# Reshaping a minibinder's interface with a CARD domain-containing protein

The target is a CARD domain-containing protein from Testudinoidea.

Target sequence: FRHSLTILLNPAGSGGKGQQPEPSDSATGKEEEHFVDRYRVQLIERTTPVEPILDLLHGTVLDNEQYQTIRSGSTSQEKMRKLYQLMPSWNKKCKDQFYEALKAKNRFLIEDLEGN

Starting binder: SPPLSEEELARLKRQERYFNMVNELMEDLLRRAAQYHNGEISLRETLRQVLRIERRAQRLFRLAAAHPSVRRSVRLVFEYVDMAKEIIYAQMN

Folding the sequences together gives this model.
């Protein structure tokens, strides 16, 4: 976000500066707590809207019944709680896909939680 | 889990609305920066739009007086607005 803003607002001749790639997908390997597990409480409280994230997970991480059940929540917090009820069954690949969906739809929240 | 009281539900819905407004402010900031980058608006018009975003953020900060987590997110919006203003002002000299 901050990097994108810097690039977009600088003159055309500033291209050589914007070389900071986004950090690669974060899990370095073993036994590390996944981002989505570490920040469960804040993600439940602060993620909104939730439906665009569910749309990205539909058909890969979520089957149609799970998708519809989660969408039936009356608040963003309830939808997130329903989503997290499924998470104990998720492997790292599913959690990575959820993390990427959060970054795609709630970039600001993810950057705040990452400490930037 | 026990059903939320009407008051608790109303508070959560207000908080949800406020976080949506934070996201809209950040998306608008990037959109205006992109419009400037693409030559669609001038540097001065970009500054004008950034200042409008700042005023909306200030209003949201006041509305969210009872929502500390929202206020924390609005403070981050102020940081990005300030960064944008610094970059713009540097080009006006």
């Amino acid at each position: 976000f901050r990097h994108s803003l810097t690039i977009l607002l600088n003159p055309a001749g500033s291209g050589g500066k914007g070389q900071q790639p986004e950090p690669s997908d974060s899990a370095t390997g073993k036994e590390e707590e996944h981002f989505v597990d570490r920040y469960r409480v804040q993600l439940i409280e602060r993620t909104t809207p939730v439906e665009p994230i569910l749309d990205l997970l539909h058909g890969t991480v979520l089957d149609n019944e799970q998708y519809q059940t989660i969408r039936s929540g009356s608040t963003s917090q309830e939808k997130m709680r329903k989503l997290y009820q499924l998470m104990p069954s998720w492997n790292k690949k599913c959690k990575d896909q959820f993390y990427e969906a959060l970054k795609a739809k709630n970039r600001f929240l993810i950057e705040d939680l990452e400490g930037n | 889990s026990p059903p939320l009281s009407e008051e608790e539900l109303a508070r959560l819905k207000r908080q949800e609305r406020y976080f949506n407004m934070v996201n809209e402010l950040m998306e608008d900031l990037l959109r205006r920066a992109a419009q400037y980058h693409n030559g669609e608006i001038s540097l001065r018009e970009t500054l004008r739009q950034v200042l409008r975003i700042e005023r909306r953020a200030q209003r949201l900060f006041r509305l969210a007086a009872a929502h500390p987590s929202v206020r924390r997110s609005v403070r981050l919006v102020f940081e990005y607005v300030d960064m944008a203003k610094e970059i713009i002002y540097a080009q006006m000299n």

All structures and binding changes here are computed predictions, not laboratory measurements.

## Along binder helices 1 and 3

The first mutant swaps the binder's V to L at position 22, A to S at 33, R to M at 72 and Y to Q at 80. The predicted call: binding is sharply down. No reliable pose emerges, and the starting design remains the reference. Its V22 and Y80 both rest on target F108, Y80 also meets target F1 and R2, and A33 lies against target L8 and L9. Polar swaps at 33 and 80 may suit these largely greasy surfaces poorly.

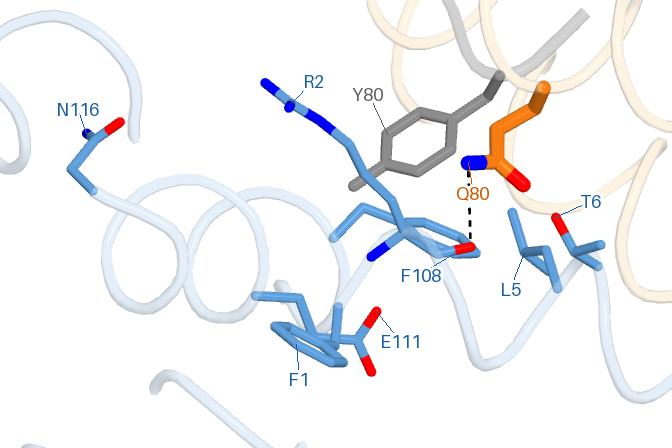
Y to Q at 80 near target F1, R2 and F108, with the old side chain gray, the new one orange and target residues blue. Each close-up shows one of several predicted models, with close polar atoms joined by dashes; the discussion ignores those that don't recur across predictions.

Next come L to E at position 12, H to R at 37 and S to E at 69. For this mutant, predicted binding strength grows. Where leucine only leaned on target Q77, E12 adds a salt bridge to target R81 and hydrogen bonds to T75 and Q77. R37 still touches target L8, but bonds to the backbone of I7 and N10 instead of L8. These gains may outweigh E69 giving up a hydrogen bond and placing like charge beside target E45. All three swaps enter the reference.

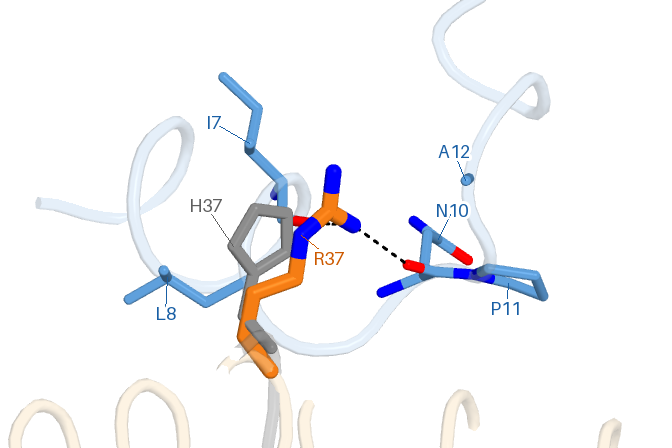
H to R at 37 beside target I7, L8 and N10.

Swapping L to Y at position 29, A to F at 33 and R to F at 37 leaves predicted affinity about as is. The pose shifts: Y29 moves from target L5 to L8, F33 keeps L8 but loses L9, and F37 forfeits arginine's hydrogen bonds. Binder M26 and L30 also leave target F1. The rings seem to rearrange the packing without improving it, and the reference stands.

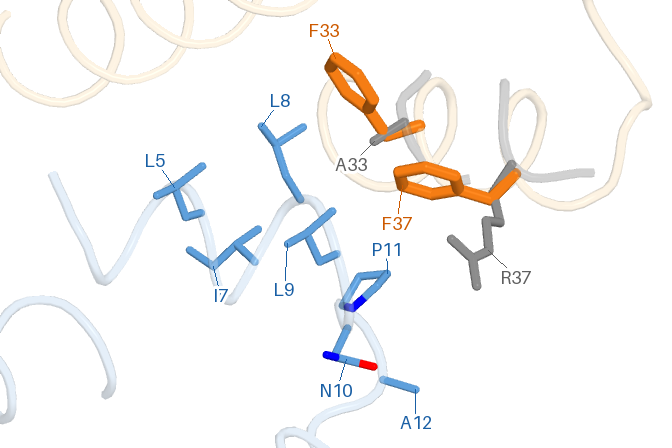
R to F at 37 and A to F at 33 around target L8 and L9.

With Q to R at position 15, S to D at 42 and Y to L at 80, modelled binding is far down. The binder finds no dependable placement. Q15 and S42 had little or no contact, so suspicion falls on losing the ring that covers target F1, R2 and L5. Being hydrophobic may not be enough at 80.

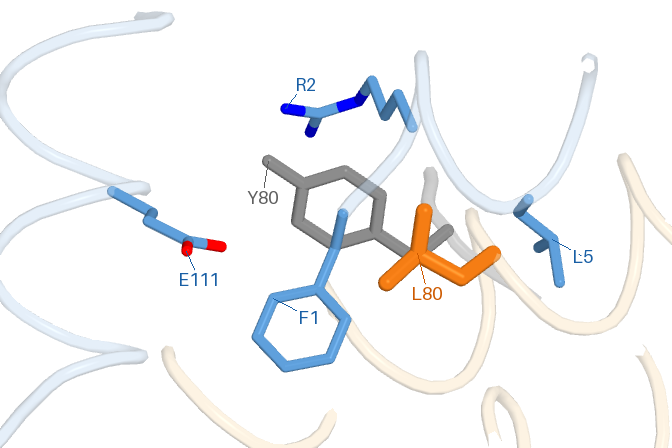
Y to L at 80 facing target F1, R2 and L5.

## The polar patch around target S76

For E to Q at position 16, F to L at 19 and R to K at 37, expected binding strength shrinks greatly. No pose is trustworthy. In the reference, E16 hydrogen-bonds to the side chain and backbone of target S76, F19 lies on target R46, and R37 bonds to target backbone. Each swap looks mild, but together they remove a charge, a ring and arginine's branched set of hydrogen-bond donors.

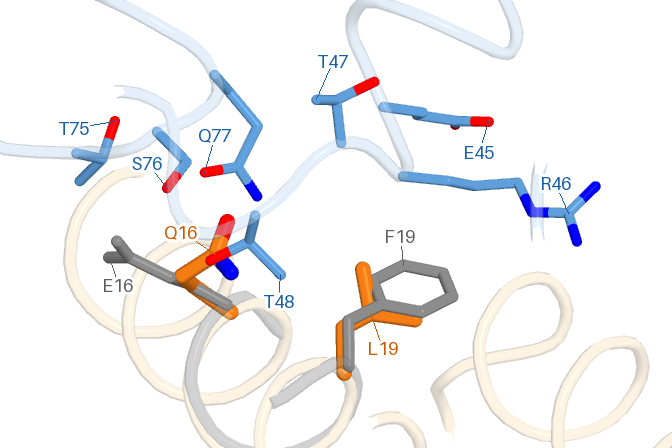
E to Q at 16 and F to L at 19, overlaid on the earlier pose near target R46 and S76.

Changing E to M at position 16, R to G at 37 and S to T at 73 greatly weakens predicted affinity. Again the placement is uncertain. Methionine cannot reproduce glutamate's bonds to target S76, and glycine has no side chain to reach target I7. Threonine retains the hydroxyl that serine offers target R46, so it is a less obvious suspect.

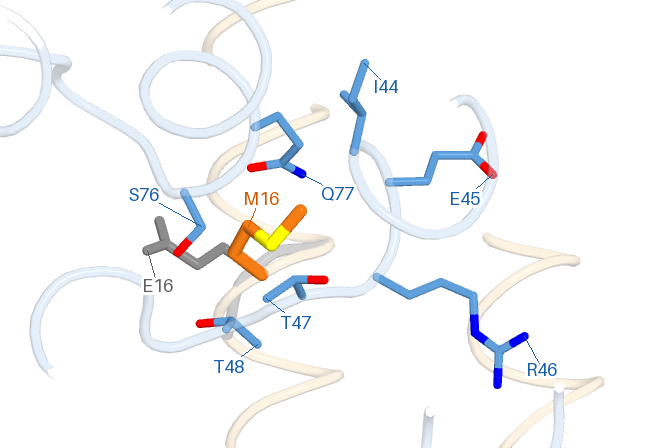
E to M at 16, overlaid on the earlier pose near target T48, S76 and Q77.

## Target F1 to L9 and the E45 flank

The call for L to S at position 9, R to I at 37 and Y to R at 80: predicted binding is down. The binder's position 9 had little contact to lose. R80 trades packing on target F1, R2 and L5 for a salt bridge to E111, while I37 moves onto target L5 and T6. The pose shifts, and binder M26 and L30 leave target F1. The new charge pair apparently does not repay these losses.

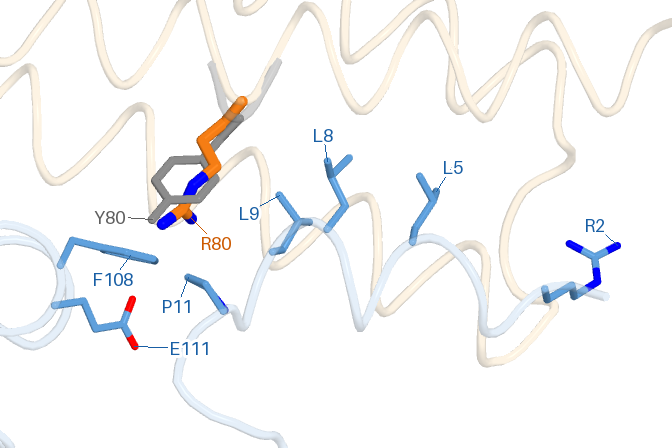
Y to R at 80 among target R2, L5 and E111.

With F to Y at position 19, A to D at 66 and Y to F at 80, computed binding strength grows. Y19 keeps its hold on target R46 and adds packing and a hydrogen bond to E45, plausibly through its hydroxyl. Binder Q15 now engages target E45 and Q77. F80 keeps tyrosine's contacts, suggesting that the ring is what counts there, and D66 makes no lasting contact. This mutant becomes the reference.

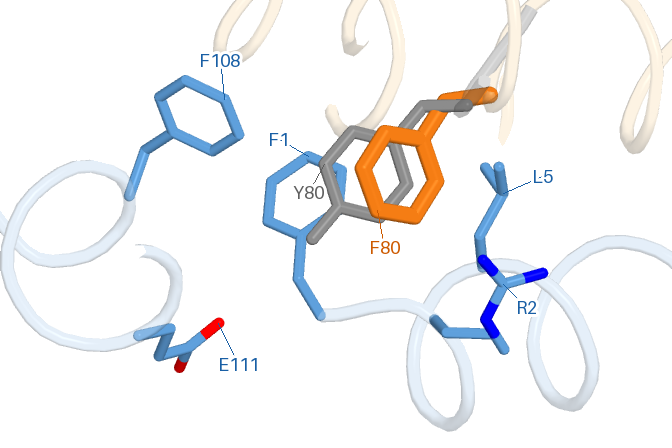
Y to F at 80 against target F1, R2 and L5.

Swapping Q to W at position 15, A to M at 34, R to Q at 37 and L to V at 76 severely weakens expected affinity. Without a credible pose, the cause is open. Tryptophan may crowd the site where Q15 bonds to target Q77, and methionine the spot where A34 meets target L8. The shorter Q37 and V76 may fall short of target I7 and F108, respectively.

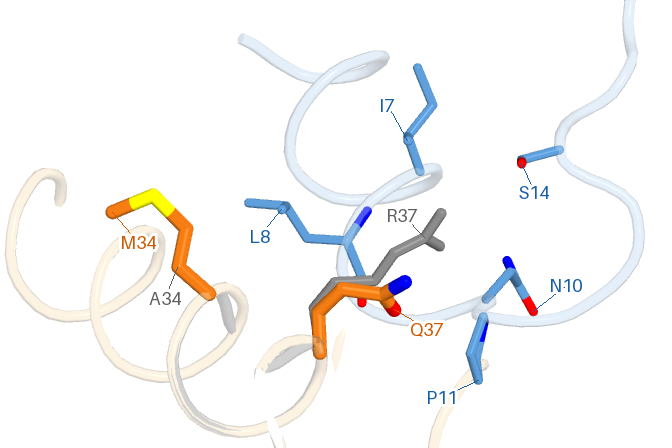
R to Q at 37 and A to M at 34, overlaid on the earlier pose near target I7 and L8.

For E to Q at position 12, Q to L at 15 and N to E at 20, predicted binding is steeply down. Q12 still bonds to target T75 but loses the salt bridge to R81. L15 packs on target E45 but cannot bond to Q77, and binder Y19 loses its bond to E45. E20 preserves asparagine's contacts with target T48, which points toward the thinned polar network around 12 and 15.

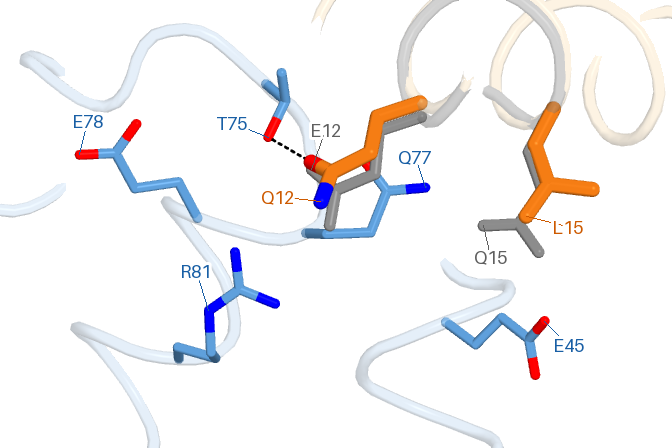
E to Q at 12 and Q to L at 15 near target E45, Q77 and R81.

With Y to E at position 19, R to W at 37 and F to E at 80, modelled binding strength shrinks drastically. E19 loses target E45 and only grazes R46. W37 touches target L8 and S14 without arginine's backbone bonds. E80 retains its packing partners and gains a salt bridge to target R2, yet the mutant still falls, so an attractive charge pair is no guarantee.

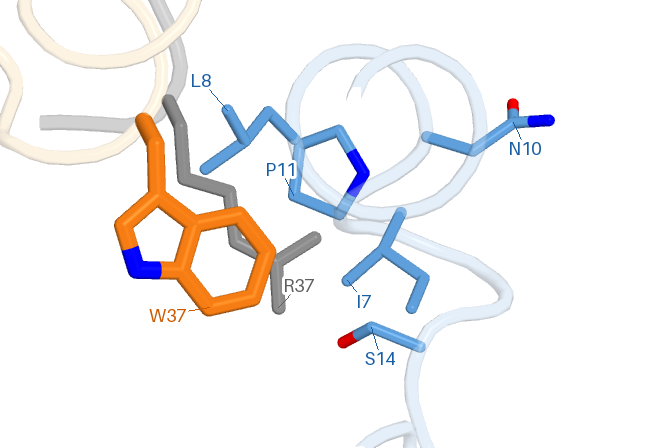
R to W at 37 beside target L8 and S14.

## Packing around target L5, L8 and L9

Swapping N to S at position 20, E to D at 24, H to F at 67 and A to V at 84 improves predicted affinity. Alanine scarcely reached target L5 and L9, whereas V84 packs on both. S20 gives up a hydrogen bond to target T48, and positions 24 and 67 have no steady contact. Better filling at 84 is the likeliest explanation, though it is not tested alone. The reference takes all four swaps.

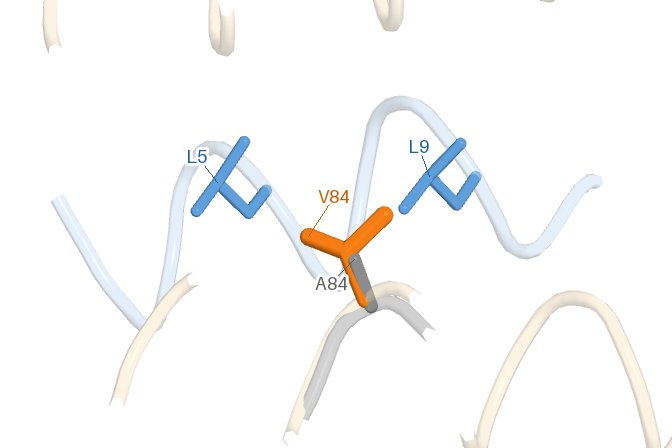
A to V at 84 next to target L5 and L9.

The call for A to G at position 34, R to Y at 37 and E to N at 69: expected binding is down. N69 replaces like-charge proximity to target E45 with a hydrogen bond, which looks helpful. However, G34 nearly loses target L8, and Y37 touches L8 without bonding to the I7 backbone. Glycine also tends to destabilize helices.

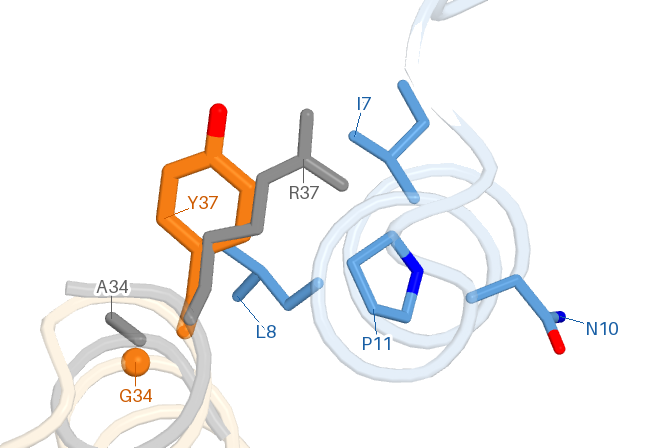
R to Y at 37 and A to G at 34 near target I7 and L8.

For Y to R at position 19, A to I at 34 and F to E at 80, predicted binding strength shrinks sharply. No convincing complex forms. Arginine puts positive charge where tyrosine lay on target R46, isoleucine may crowd target L8, and glutamate replaces a ring nestled among target F1, R2, L5 and F108.

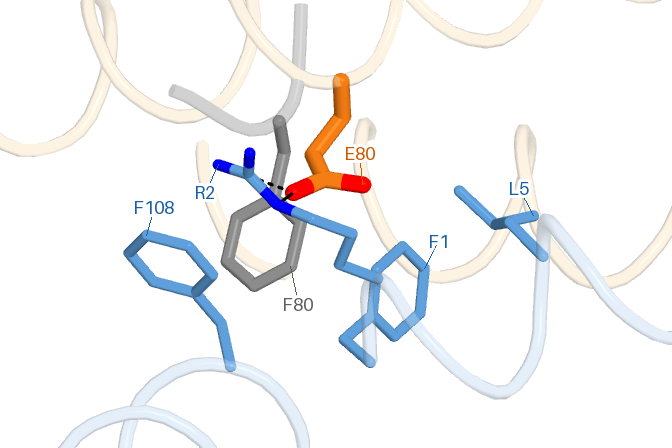
F to E at 80 among target F1, R2, L5 and F108.

## The target's T48 and F108 surroundings

Changing E to G at position 16, S to P at 20, V to I at 84 and Q to R at 91 greatly weakens computed affinity. The pose is unresolved. Glycine removes the side chain that bonds to target S76, and proline probably distorts binder helix 1 near target T48. That could mask any effect at 84 or 91, both of which contact target L9 in the reference.

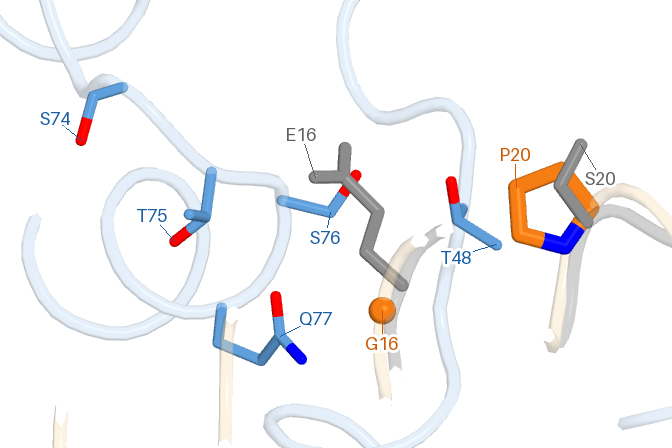
E to G at 16 and S to P at 20, overlaid on the earlier pose near target T48 and S76.

With N to V at position 23, L to V at 76 and F to E at 80, predicted binding is far down. The binder again lacks a settled position. Valine cannot replace N23's hydrogen bond to the target T48 backbone, and the other swaps both reduce hydrophobic cover for target F108.

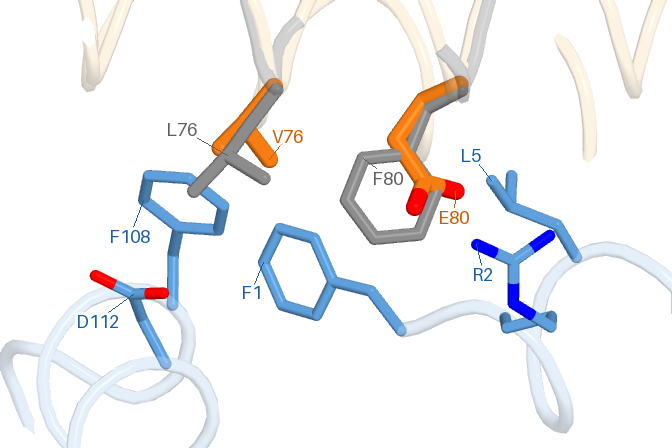
F to E at 80 and L to V at 76, overlaid on the earlier pose near target F1 and F108.

For L to Q at position 9, E to D at 16 and R to E at 37, expected binding strength shrinks. Q9 loses only a glancing contact, and D16 keeps glutamate's bonds to target S76. E37, though, leaves target I7 and L8, and the pose shifts, pulling binder V22, N23 and M26 off target F108, T48 and F1, respectively. The charge reversal or the shorter reach at 16 could be responsible.

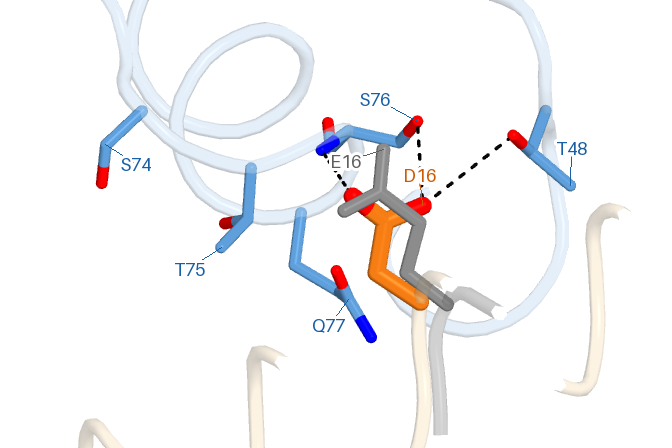
E to D at 16 near target T75 and S76.

Swapping L to A at position 4, L to M at 30 and L to A at 76 greatly weakens predicted affinity. The binder's position 4 was peripheral, and M30 keeps target F1 and L5 while adding S4. A76 hardly reaches target F108, the clearest loss, although the contacts only partly explain so large a drop.

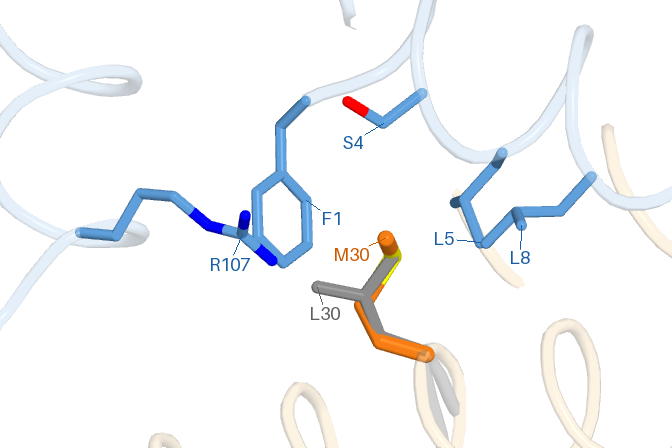
L to M at 30 against target F1, S4 and L5.

## Target R81 and the I7 backbone

The call for E to L at position 12, R to H at 37 and V to A at 84: modelled binding is sharply down. These swaps restore starting residues. L12 loses its bonds to target T75, Q77 and R81, H37 lacks the bond to target I7, and A84 retreats from target L5 and L9. This supports their joint value without ranking them.

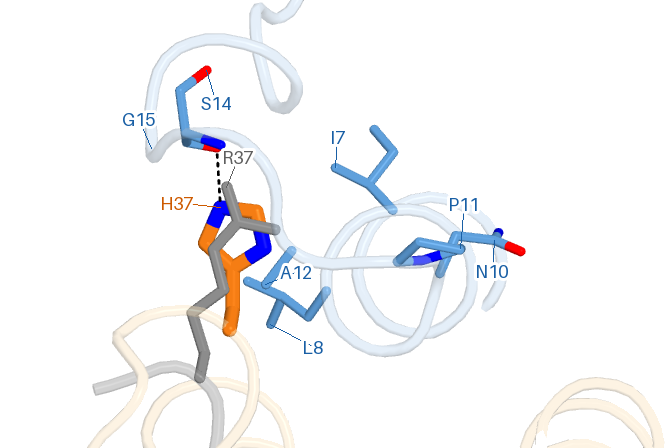
R to H at 37 near target I7 and L8.

## The whole interface

The best design is the reference that introduced V84. It has a confidently modelled interface and is predicted to bind far better than the start.

Final binder: SPPLSEEELAREKRQERYYSMVNDLMEDLLRRAAQYRNGEISLRETLRQVLRIERRAQRLFRLAADFPEVRRSVRLVFEFVDMVKEIIYAQMN

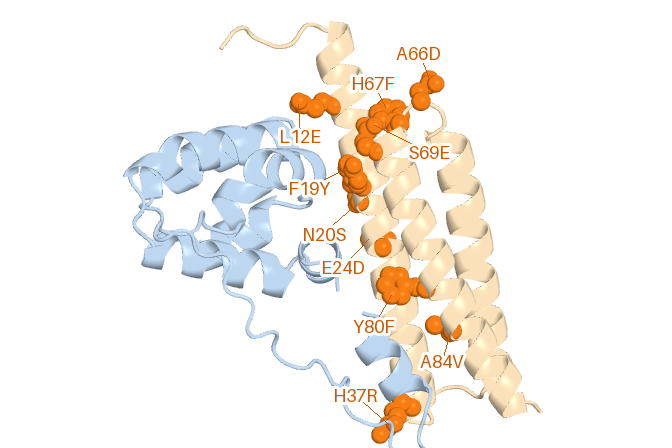
The final complex, with the target pale blue, the binder pale orange and side chains that differ from the start as orange spheres.

The predictions favor hydrophobic cover for target F1, L5, L8, L9 and F108. On the binder, that means an aromatic ring at 80, leucine at 76, valine at 84 and small alanines at 33 and 34, supported by V22, M26, L29, L30, Y36, M83 and I87.

Around that core they favor well-placed polar groups: an acid at 12 for target R81, glutamine at 15 for Q77, glutamate at 16 for S76, tyrosine at 19 for E45 and R46, asparagine at 23 for the T48 backbone, and arginine at 37 for the I7 backbone.

They disfavor replacing the rings at 19 and 80, shortening 76, and putting glycine or proline into helix 1. Because swaps always come in groups, these preferences remain inferences, and a residue carried forward, such as E69, need not be helpful in itself.